# A minibinder against a HIT domain protein, swap by swap

The starting design was a 94-residue minibinder that laid a β-sheet and its neighboring loops against a HIT domain-containing protein from Candidatus Woesebacteria.

Target sequence: MQDKNCIFCQITTKNIPAEIIKETDTLLIFKDKNPSATTHWLIVPKEHINDLTNLSNDLLVQIKDEALLLAKEHSFNGFRLSNNFGEAAMIPHLHFHFLAGIDKTRQI

Starting binder: SLSAAIRRKIEEVEETPFLVRVEEEDVREFVRNNREEFARAGLSDLEKVPRIEGFIYILDGELYHQIFYREKNSKGPYAKSAIVRISDDGVEVD

The predicted pose of the binder on its target:
Amino acid sequence: MQDKNCIFCQITTKNIPAEIIKETDTLLIFKDKNPSATTHWLIVPKEHINDLTNLSNDLLVQIKDEALLLAKEHSFNGFRLSNNFGEAAMIPHLHFHFLAGIDKTRQI
Amino acid sequence: SLSAAIRRKIEEVEETPFLVRVEEEDVREFVRNNREEFARAGLSDLEKVPRIEGFIYILDGELYHQIFYREKNSKGPYAKSAIVRISDDGVEVD
């Protein structure tokens, strides 16, 4: 259920304050620090899910739908939605990066 | 103090997010500046690990730095972590 050593569990239960952009029944969206002018938010399931191997199709659809709503609500013309799997990830609580305002020098 | 410096940076945001991502070199510098505390926790080589990053946050009024790292020959998909409490008296590594 909740893991006291999981920073994202502590954020989604509001024990660690974060700058919350939006919250649904299953997801919390909050700011991640980005020194460029790019918008960088995290979309995080409230349930502790380690990675993509434990992600249900229903929740994946909700994450995709929420990213599209965020773009509409904030008038973004485009965004990148990404997930780091396996060794690419440092924190073992599933999170998606929402990046908007990406300039022409983007890394991929 | 280190706690005061960190809290000052946090206070620069009026809707204070008490969650700050710390990039690799800043985490390495934090570890270097507190070598004795990390050594006592069995983490003497933490500044030299191939991948490291961290978060600074406030939980129940206390300031924490959770550091995530991967060792050179790490097994499994997940990074290890160390949790550091930061106070005016110094740092306490878990």

At the center, the binder's Leu19, Phe55, Tyr57 and Phe68 covered a hydrophobic patch formed by the target's Ile7, Ile11, Ile16, Phe30 and Ile91. On one side, binder Arg51 and Arg70 hydrogen-bonded to the backbone of the target loop leading into Met90. On the other, binder Arg21 paired with target Asp32.

All structures and effects on binding described here were calculated, and none was measured. At each step a script made one or more swaps in the baseline, meaning the best design up to that point.

## The sheet and its flanking arginines

Step 1 put phenylalanine in place of Tyr57, which rested on target Ile7 and Ile16. The variant was predicted to bind more weakly, so the starting design remained the baseline. The calculation could not place it reliably on the target. Only a hydroxyl had been removed, and the tyrosine's contacts did not explain why that should matter.

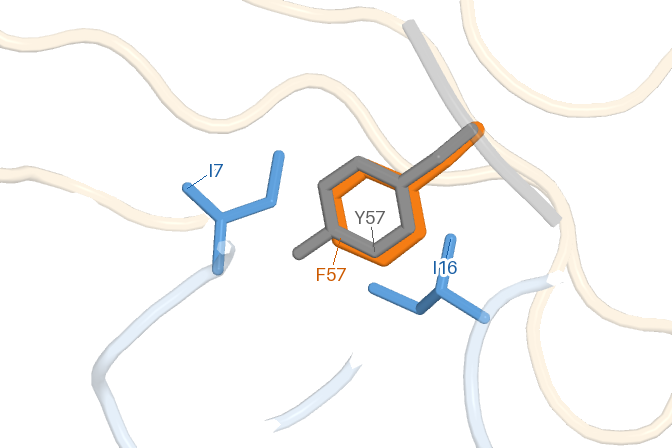
Phenylalanine (orange) in place of binder Tyr57 (gray), with target Ile7 and Ile16 in blue. Each close-up shows one of several predicted models, with close polar atoms joined by dashes; a bond that most other predictions lack is treated as absent in the text.

Step 2 combined lysine in place of Leu59, which lay against target Asn15 and Ile16, with phenylalanine in place of Ile83, which grazed target Asn5. The pair outperformed the baseline in silico and was carried forward. Lys59 kept the contact with target Ile16, while Phe83 still only brushed target Asn5. Lysine may suit this rim because its hydrocarbon stem can pack while its charged tip stays in polar surroundings, but neither swap was tested alone.

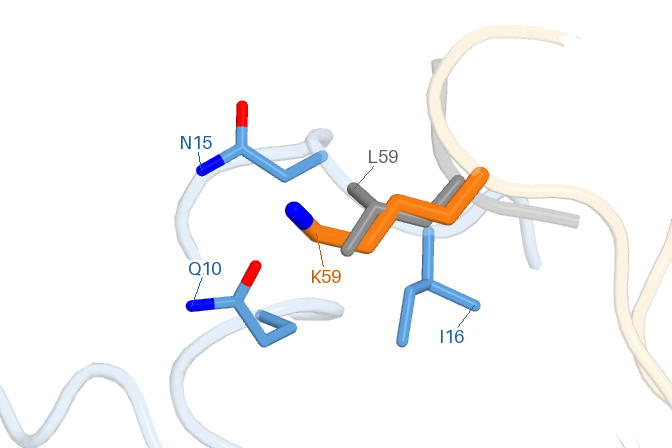
Lysine in place of binder Leu59, beside target Gln10, Asn15 and Ile16.

Step 3 put lysine in place of Arg21, the salt-bridge partner of target Asp32, and glutamate in place of Arg70. Arg70 had hydrogen-bonded to the backbone of target Gly86 and Ala89 and leaned on target Glu87 and Met90. The calculation strongly disfavored the pair, and it was dropped. No dependable bound arrangement emerged. Glutamate cannot donate hydrogen bonds to backbone carbonyls and might be repelled by target Glu87, although the shorter lysine could also have contributed.

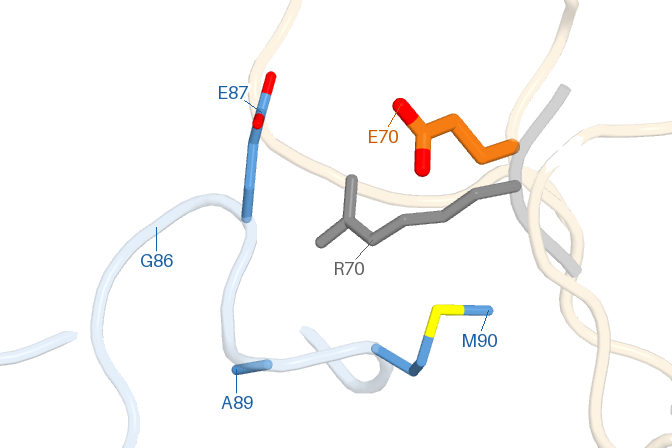
Glutamate in place of binder Arg70, with target Gly86, Glu87, Ala89 and Met90.

Step 4 returned to phenylalanine in place of Tyr57, over target Ile7 and Ile16, and added tyrosine in place of Pro77, which skimmed target Gly86. Predicted binding was essentially unchanged, and the baseline stood. Phe57 covered the same isoleucines, and Tyr77 met target Glu87 through packing and a hydrogen bond from its own backbone. Meanwhile, binder Tyr78 lost its hydrogen bond to target Asp51 and its contact with target Pro92. Gains and losses may have canceled, or the hydroxyl of Tyr57 may have mattered less in this background.

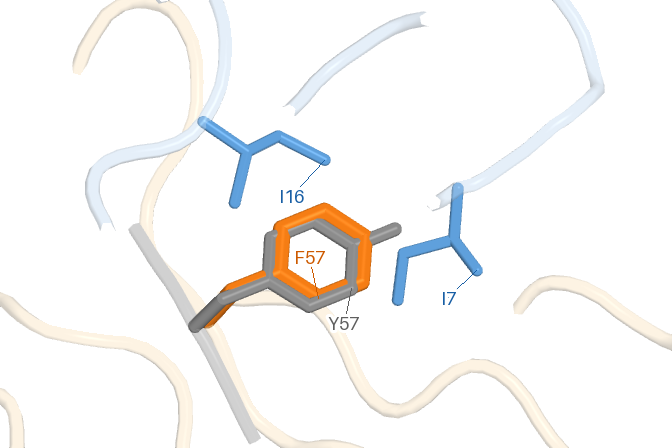
Phenylalanine in place of binder Tyr57, over target Ile7 and Ile16.

## The binder loops and the patch around target Ile7

Step 5 introduced aspartate in place of Phe18, which by then lay along target Pro17, Ala18 and Glu19, and glutamine in place of Glu23, which just reached target Pro35. This design underperformed in silico and was set aside. Asp18 gained a salt bridge to target Lys33 and a hydrogen bond to the backbone of target Glu19, but it left target Pro17 and sat near that glutamate's negative charge. The new polar bonds probably did not repay the lost packing and the repulsion, though Gln23 could not be excluded as a cause.

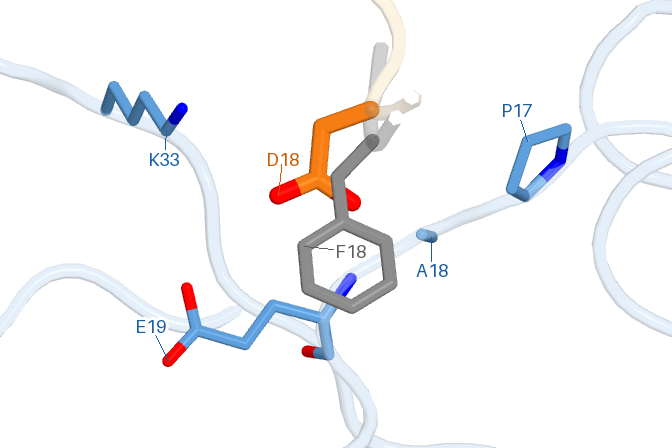
Aspartate in place of binder Phe18, among target Pro17, Ala18, Glu19 and Lys33.

Step 6 was a single swap, tyrosine in place of Phe68, whose ring sat on target Ile7 and Ile91. The result was predicted to bind more tightly and became the baseline. Tyr68 preserved that packing, extended it to target Pro92 and hydrogen-bonded to the backbone of target Ile7. The likely advantage was a hydroxyl that found a partner without costing the ring its hydrophobic seat.

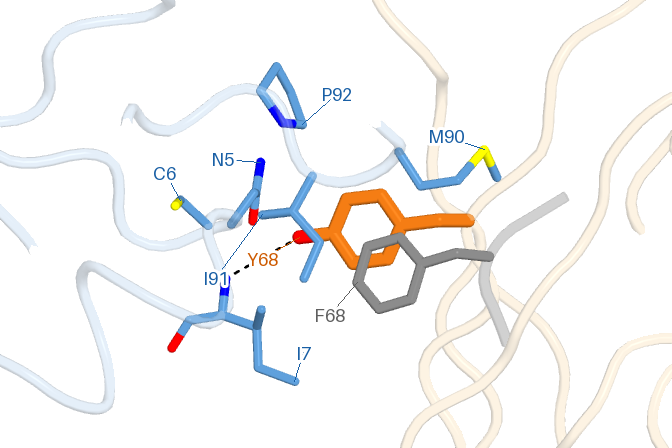
Tyrosine in place of binder Phe68, with nearby target residues including Ile7, Ile91 and Pro92.

Step 7 brought glutamate in place of Arg7, glycine in place of Pro17, lysine in place of Gly76 and aspartate in place of Pro77. Of these binder residues, Pro17 lightly touched the target's own Pro17, and the rest had no lasting contact. The calculation favored the set, and all four were kept.

None of the new residues gained a contact, but the interface shifted elsewhere. Binder Leu19 formed a backbone-to-backbone hydrogen bond with target Pro17 and settled against target Ala18, while binder Arg51 bonded to the backbone of target Ala88. Packing was lost between binder Tyr68 and target Pro92, and between binder Tyr78 and target Asp51. Glycine may have freed its loop to fit better, but its share could not be separated from the charge changes.

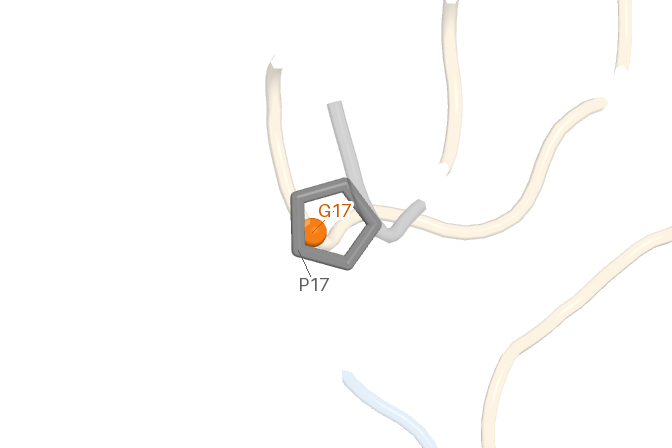
Glycine in place of binder Pro17, with no target residue near enough to be shown.

Step 8 tried glutamate in place of Phe18, still spanning target Pro17 to Glu19, and isoleucine in place of Ala79, which touched target Met90. Predicted binding was much weaker, and neither swap was retained. Glu18 kept the packing and formed a salt bridge with target Lys33, but again brought an acid close to target Glu19. Ile79 stayed on target Met90, while binder Tyr78 came away from target Asn50, Asp51 and Pro92, and binder Asp77 approached the like-charged target Glu87. Repulsion and a disturbed loop could both have contributed.

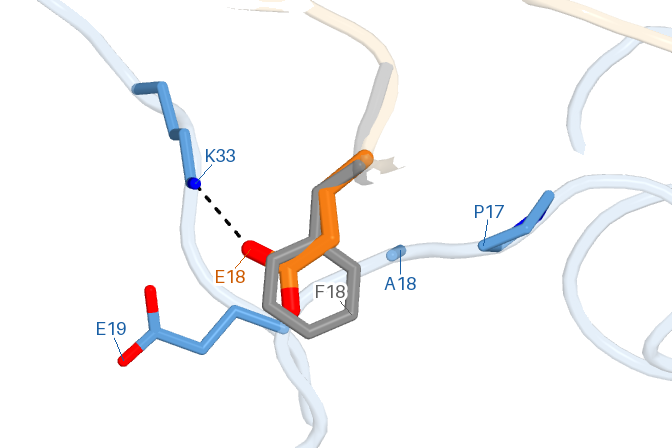
Glutamate in place of binder Phe18, near target Pro17, Ala18, Glu19 and Lys33.

## The strands and the loop facing target Phe30

Step 9 put tyrosine in place of both Arg21 and Arg51, and tryptophan in place of both Phe55 and Tyr68. Arg21 had paired with target Asp32, and Arg51 had bonded to the backbone of target Glu87 and Ala88. The rings had covered target Ile7 and Ile91. The variant underperformed by a wide margin in silico and was discarded.

The tryptophans still covered those isoleucines and Tyr51 lay on target Met90, but the salt bridge and the hydrogen bonds of the replaced residues were gone. Binder Arg70 also lost hold of target Gly86 and Met90. Aromatic bulk was apparently a poor substitute for well-placed polar contacts.

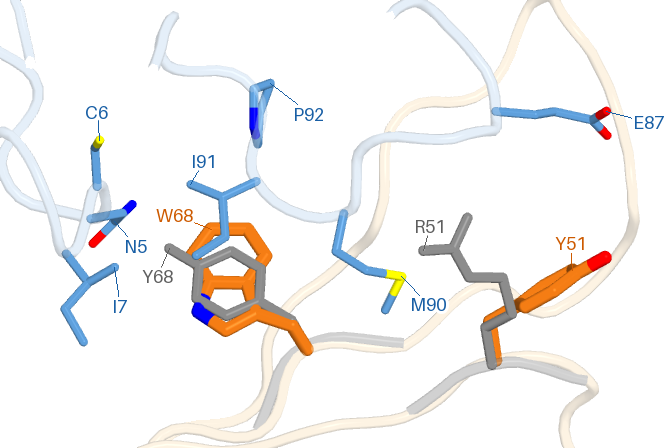
Tryptophan in place of binder Tyr68 and tyrosine in place of binder Arg51, with target residues including Ile7, Glu87, Met90 and Ile91.

Step 10 used aspartate in place of Glu23, which had no persistent target contact, and threonine in place of Ser81, which grazed target Asn5. The calculation showed no real preference, so the baseline was unchanged. Both new residues stayed just as peripheral, which probably explained the lack of effect.

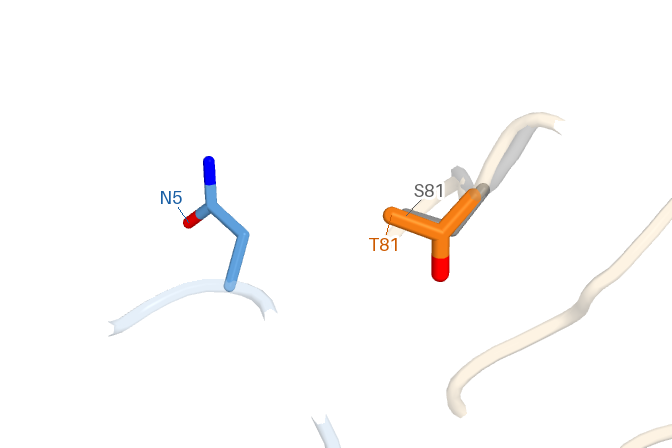
Threonine in place of binder Ser81, next to target Asn5.

Step 11 paired phenylalanine in place of Leu19 with serine in place of the unengaged Glu23. The leucine had nestled among target Ile7, Ile11, Ile16 and Ala18. Tighter binding was predicted, and both swaps entered the baseline. Phe19 kept the backbone bond to target Pro17 and packed against target Ile11, Ala18 and Phe30, while binder Gln66 slipped off target Ile7. Since Ser23 made no stable contact, the meeting of aromatic rings was the likelier cause, though it was not isolated.

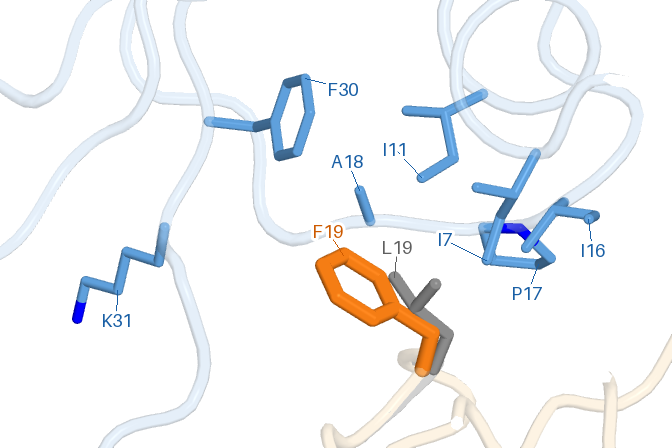
Phenylalanine in place of binder Leu19, with target residues including Ile11, Pro17, Ala18 and Phe30.

Step 12 placed glutamine in place of Val20, proline in place of Glu53, tryptophan in place of Ile58 and valine in place of Gln66. In that order, the old residues had rested on target Lys33, lain against target Met90, brushed target Asn15 and Pro17, and bonded to the backbone of target Asn5. The combination was heavily disfavored by the calculation and went no further.

Pro53 still met target Met90, but the other replacements made only glancing contact. Binder Phe19 and Arg70 lost their hydrogen bonds to target Pro17 and Ala89, respectively, and binder Ala79 left target Met90. Proline lacks the backbone NH used in strand pairing, so a distorted sheet was one plausible cause.

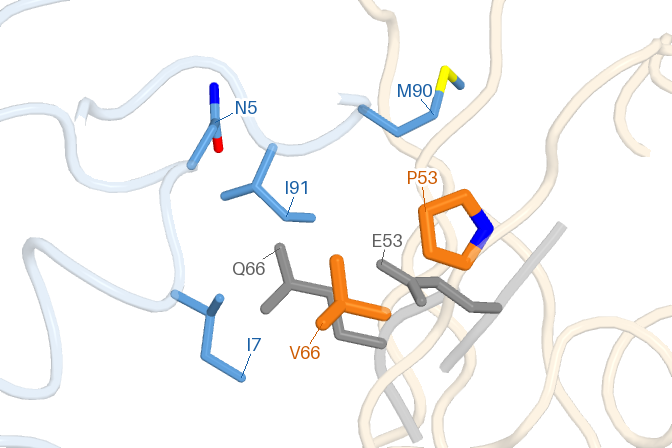
Proline in place of binder Glu53 and valine in place of binder Gln66, with target Asn5, Ile7, Met90 and Ile91.

## The aromatic contacts and their rim

Step 13 put isoleucine in place of Phe18, along target Pro17 to Glu19, and tyrosine in place of Phe55, on target Ile7 and Ile91. It also put glutamine in place of Lys59, by then hydrogen-bonded to target Gln10, and leucine in place of Ser81, at the fringe of target Asn5. The design was predicted to bind far more weakly and was not kept.

Tyr55 held the same packing, Ile18 traded target Glu19 for target Lys33, and Leu81 packed against target Asn5. Binder Arg21 gained hydrogen bonding to target Asn34, but the bonds to target Gln10, Pro17 and Ala88 disappeared. Those losses may have outweighed the gains, with no single swap clearly responsible.

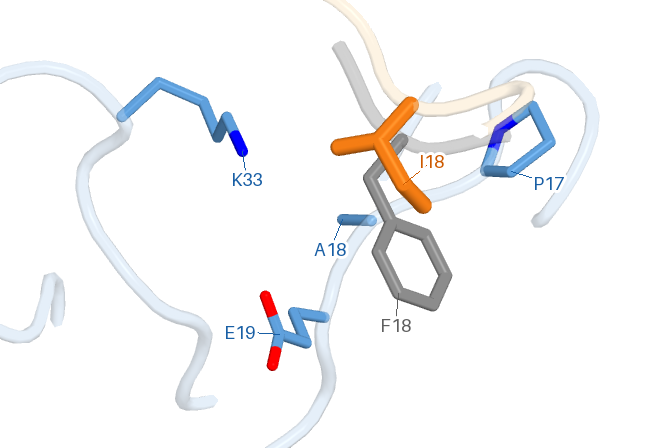
Isoleucine in place of binder Phe18, beside target Pro17, Ala18, Glu19 and Lys33.

Step 14 tested histidine in place of Arg21, the partner of target Asp32, with phenylalanine in place of Tyr68, which bonded to the backbone of target Ile7. The calculation disfavored this version, and the baseline held. His21 only skimmed target Lys33, leaving no salt bridge. Phe68 stayed on target Ile7 and Ile91 but lacked the hydrogen bond and the contact with target Pro92. This agreed with step 6, although the lost salt bridge may also have counted.

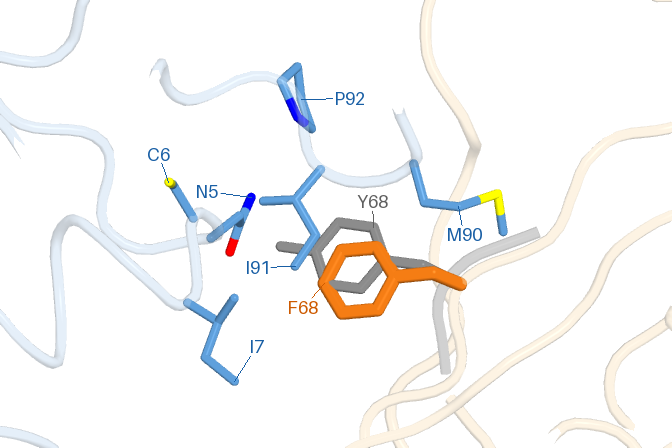
Phenylalanine in place of binder Tyr68, with target residues including Ile7, Ile91 and Pro92.

Step 15 put leucine back in place of Phe19, which contacted target Ile11, Ala18 and Phe30, and tyrosine in place of Ser81, just within reach of target Asn5. In silico it underperformed the baseline, which stayed. Leu19 regained target Ile7 and Ile16 but lost target Phe30, and Tyr81 both packed against and hydrogen-bonded to target Asn5. Together with step 11, this suggested that reaching target Phe30 mattered more than the extra aliphatic contacts, though Tyr81 might have carried its own cost.

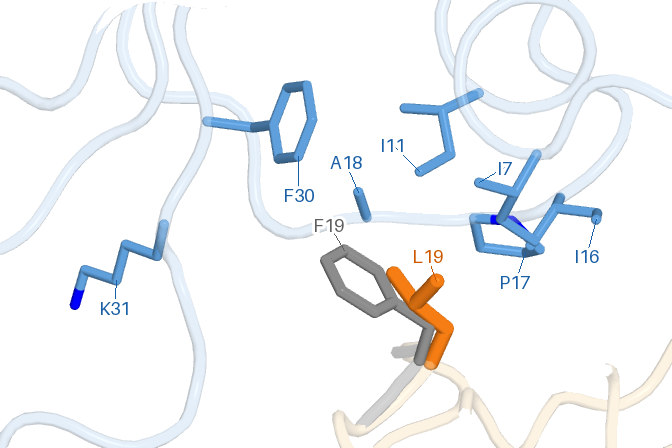
Leucine in place of binder Phe19, with target residues including Ile7, Ile11, Ile16 and Phe30.

Step 16 combined tyrosine in place of Phe18, on target Pro17, Ala18 and Glu19, with valine in place of Ala79, on target Met90. The variant performed about level with the baseline in silico and was not adopted. Tyr18 reproduced the old ring's contacts. Val79 touched the target only lightly, and binder Tyr78 again left target Asn50, Asp51 and Pro92. That this loss was tolerated hinted that charge repulsion had been the larger problem in step 8.

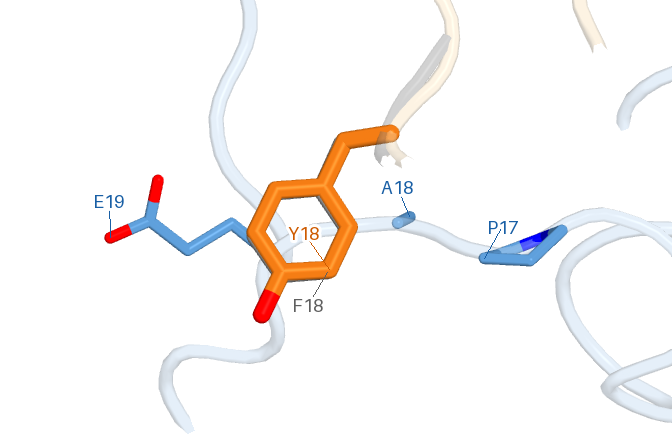
Tyrosine in place of binder Phe18, along target Pro17, Ala18 and Glu19.

## The interface as a whole

The best design was the one from step 11, which was predicted to bind far more tightly than the start and had a confidently modeled interface. It carried Lys59 and Phe83 from step 2, Tyr68 from step 6, Glu7, Gly17, Lys76 and Asp77 from step 7, and Phe19 and Ser23 from step 11.

Final binder: SLSAAIERKIEEVEETGFFVRVSEEDVREFVRNNREEFARAGLSDLEKVPRIEGFIYIKDGELYHQIYYREKNSKKDYAKSAFVRISDDGVEVD

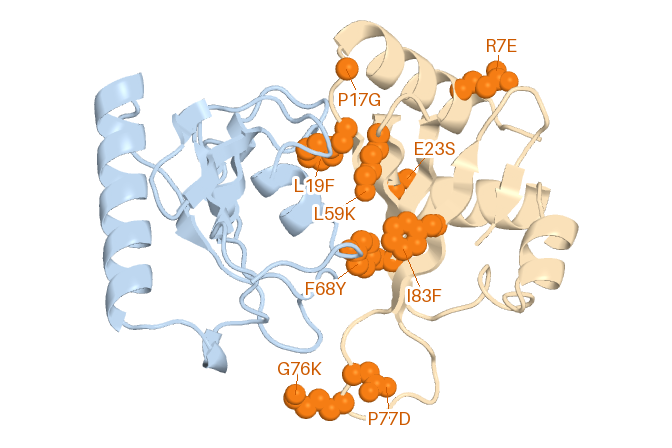
The final complex, with the target in pale blue, the binder in pale orange and side chains that differ from the start as orange spheres.

The predictions favored an aromatic center held in place by polar contacts, many of them to the target's backbone. Binder Phe55, Tyr57 and Tyr68 covered the patch around target Ile7, and tyrosine at position 68 was the only gain shown by a lone swap. Evidence from combined swaps supported phenylalanine at binder position 19 to reach target Phe30, and phenylalanine or tyrosine at position 18, perhaps helped by a flexible Gly17. Around that center, the favored designs kept arginine at position 21 for target Asp32, arginines at 51 and 70 for the backbone of target Gly86 to Ala89, and lysine at 59 near target Gln10.

The calculations disfavored designs with an acid at binder position 18 or 70, close to target Glu19 or Glu87, even when position 18 gained a salt bridge. They also disfavored combinations that put proline in the strand at position 53 or exchanged hydrogen-bonding side chains for bulky rings. Alanine looked the safest choice at binder position 79, since both designs with a larger residue there lost the target contacts of the neighboring Tyr78.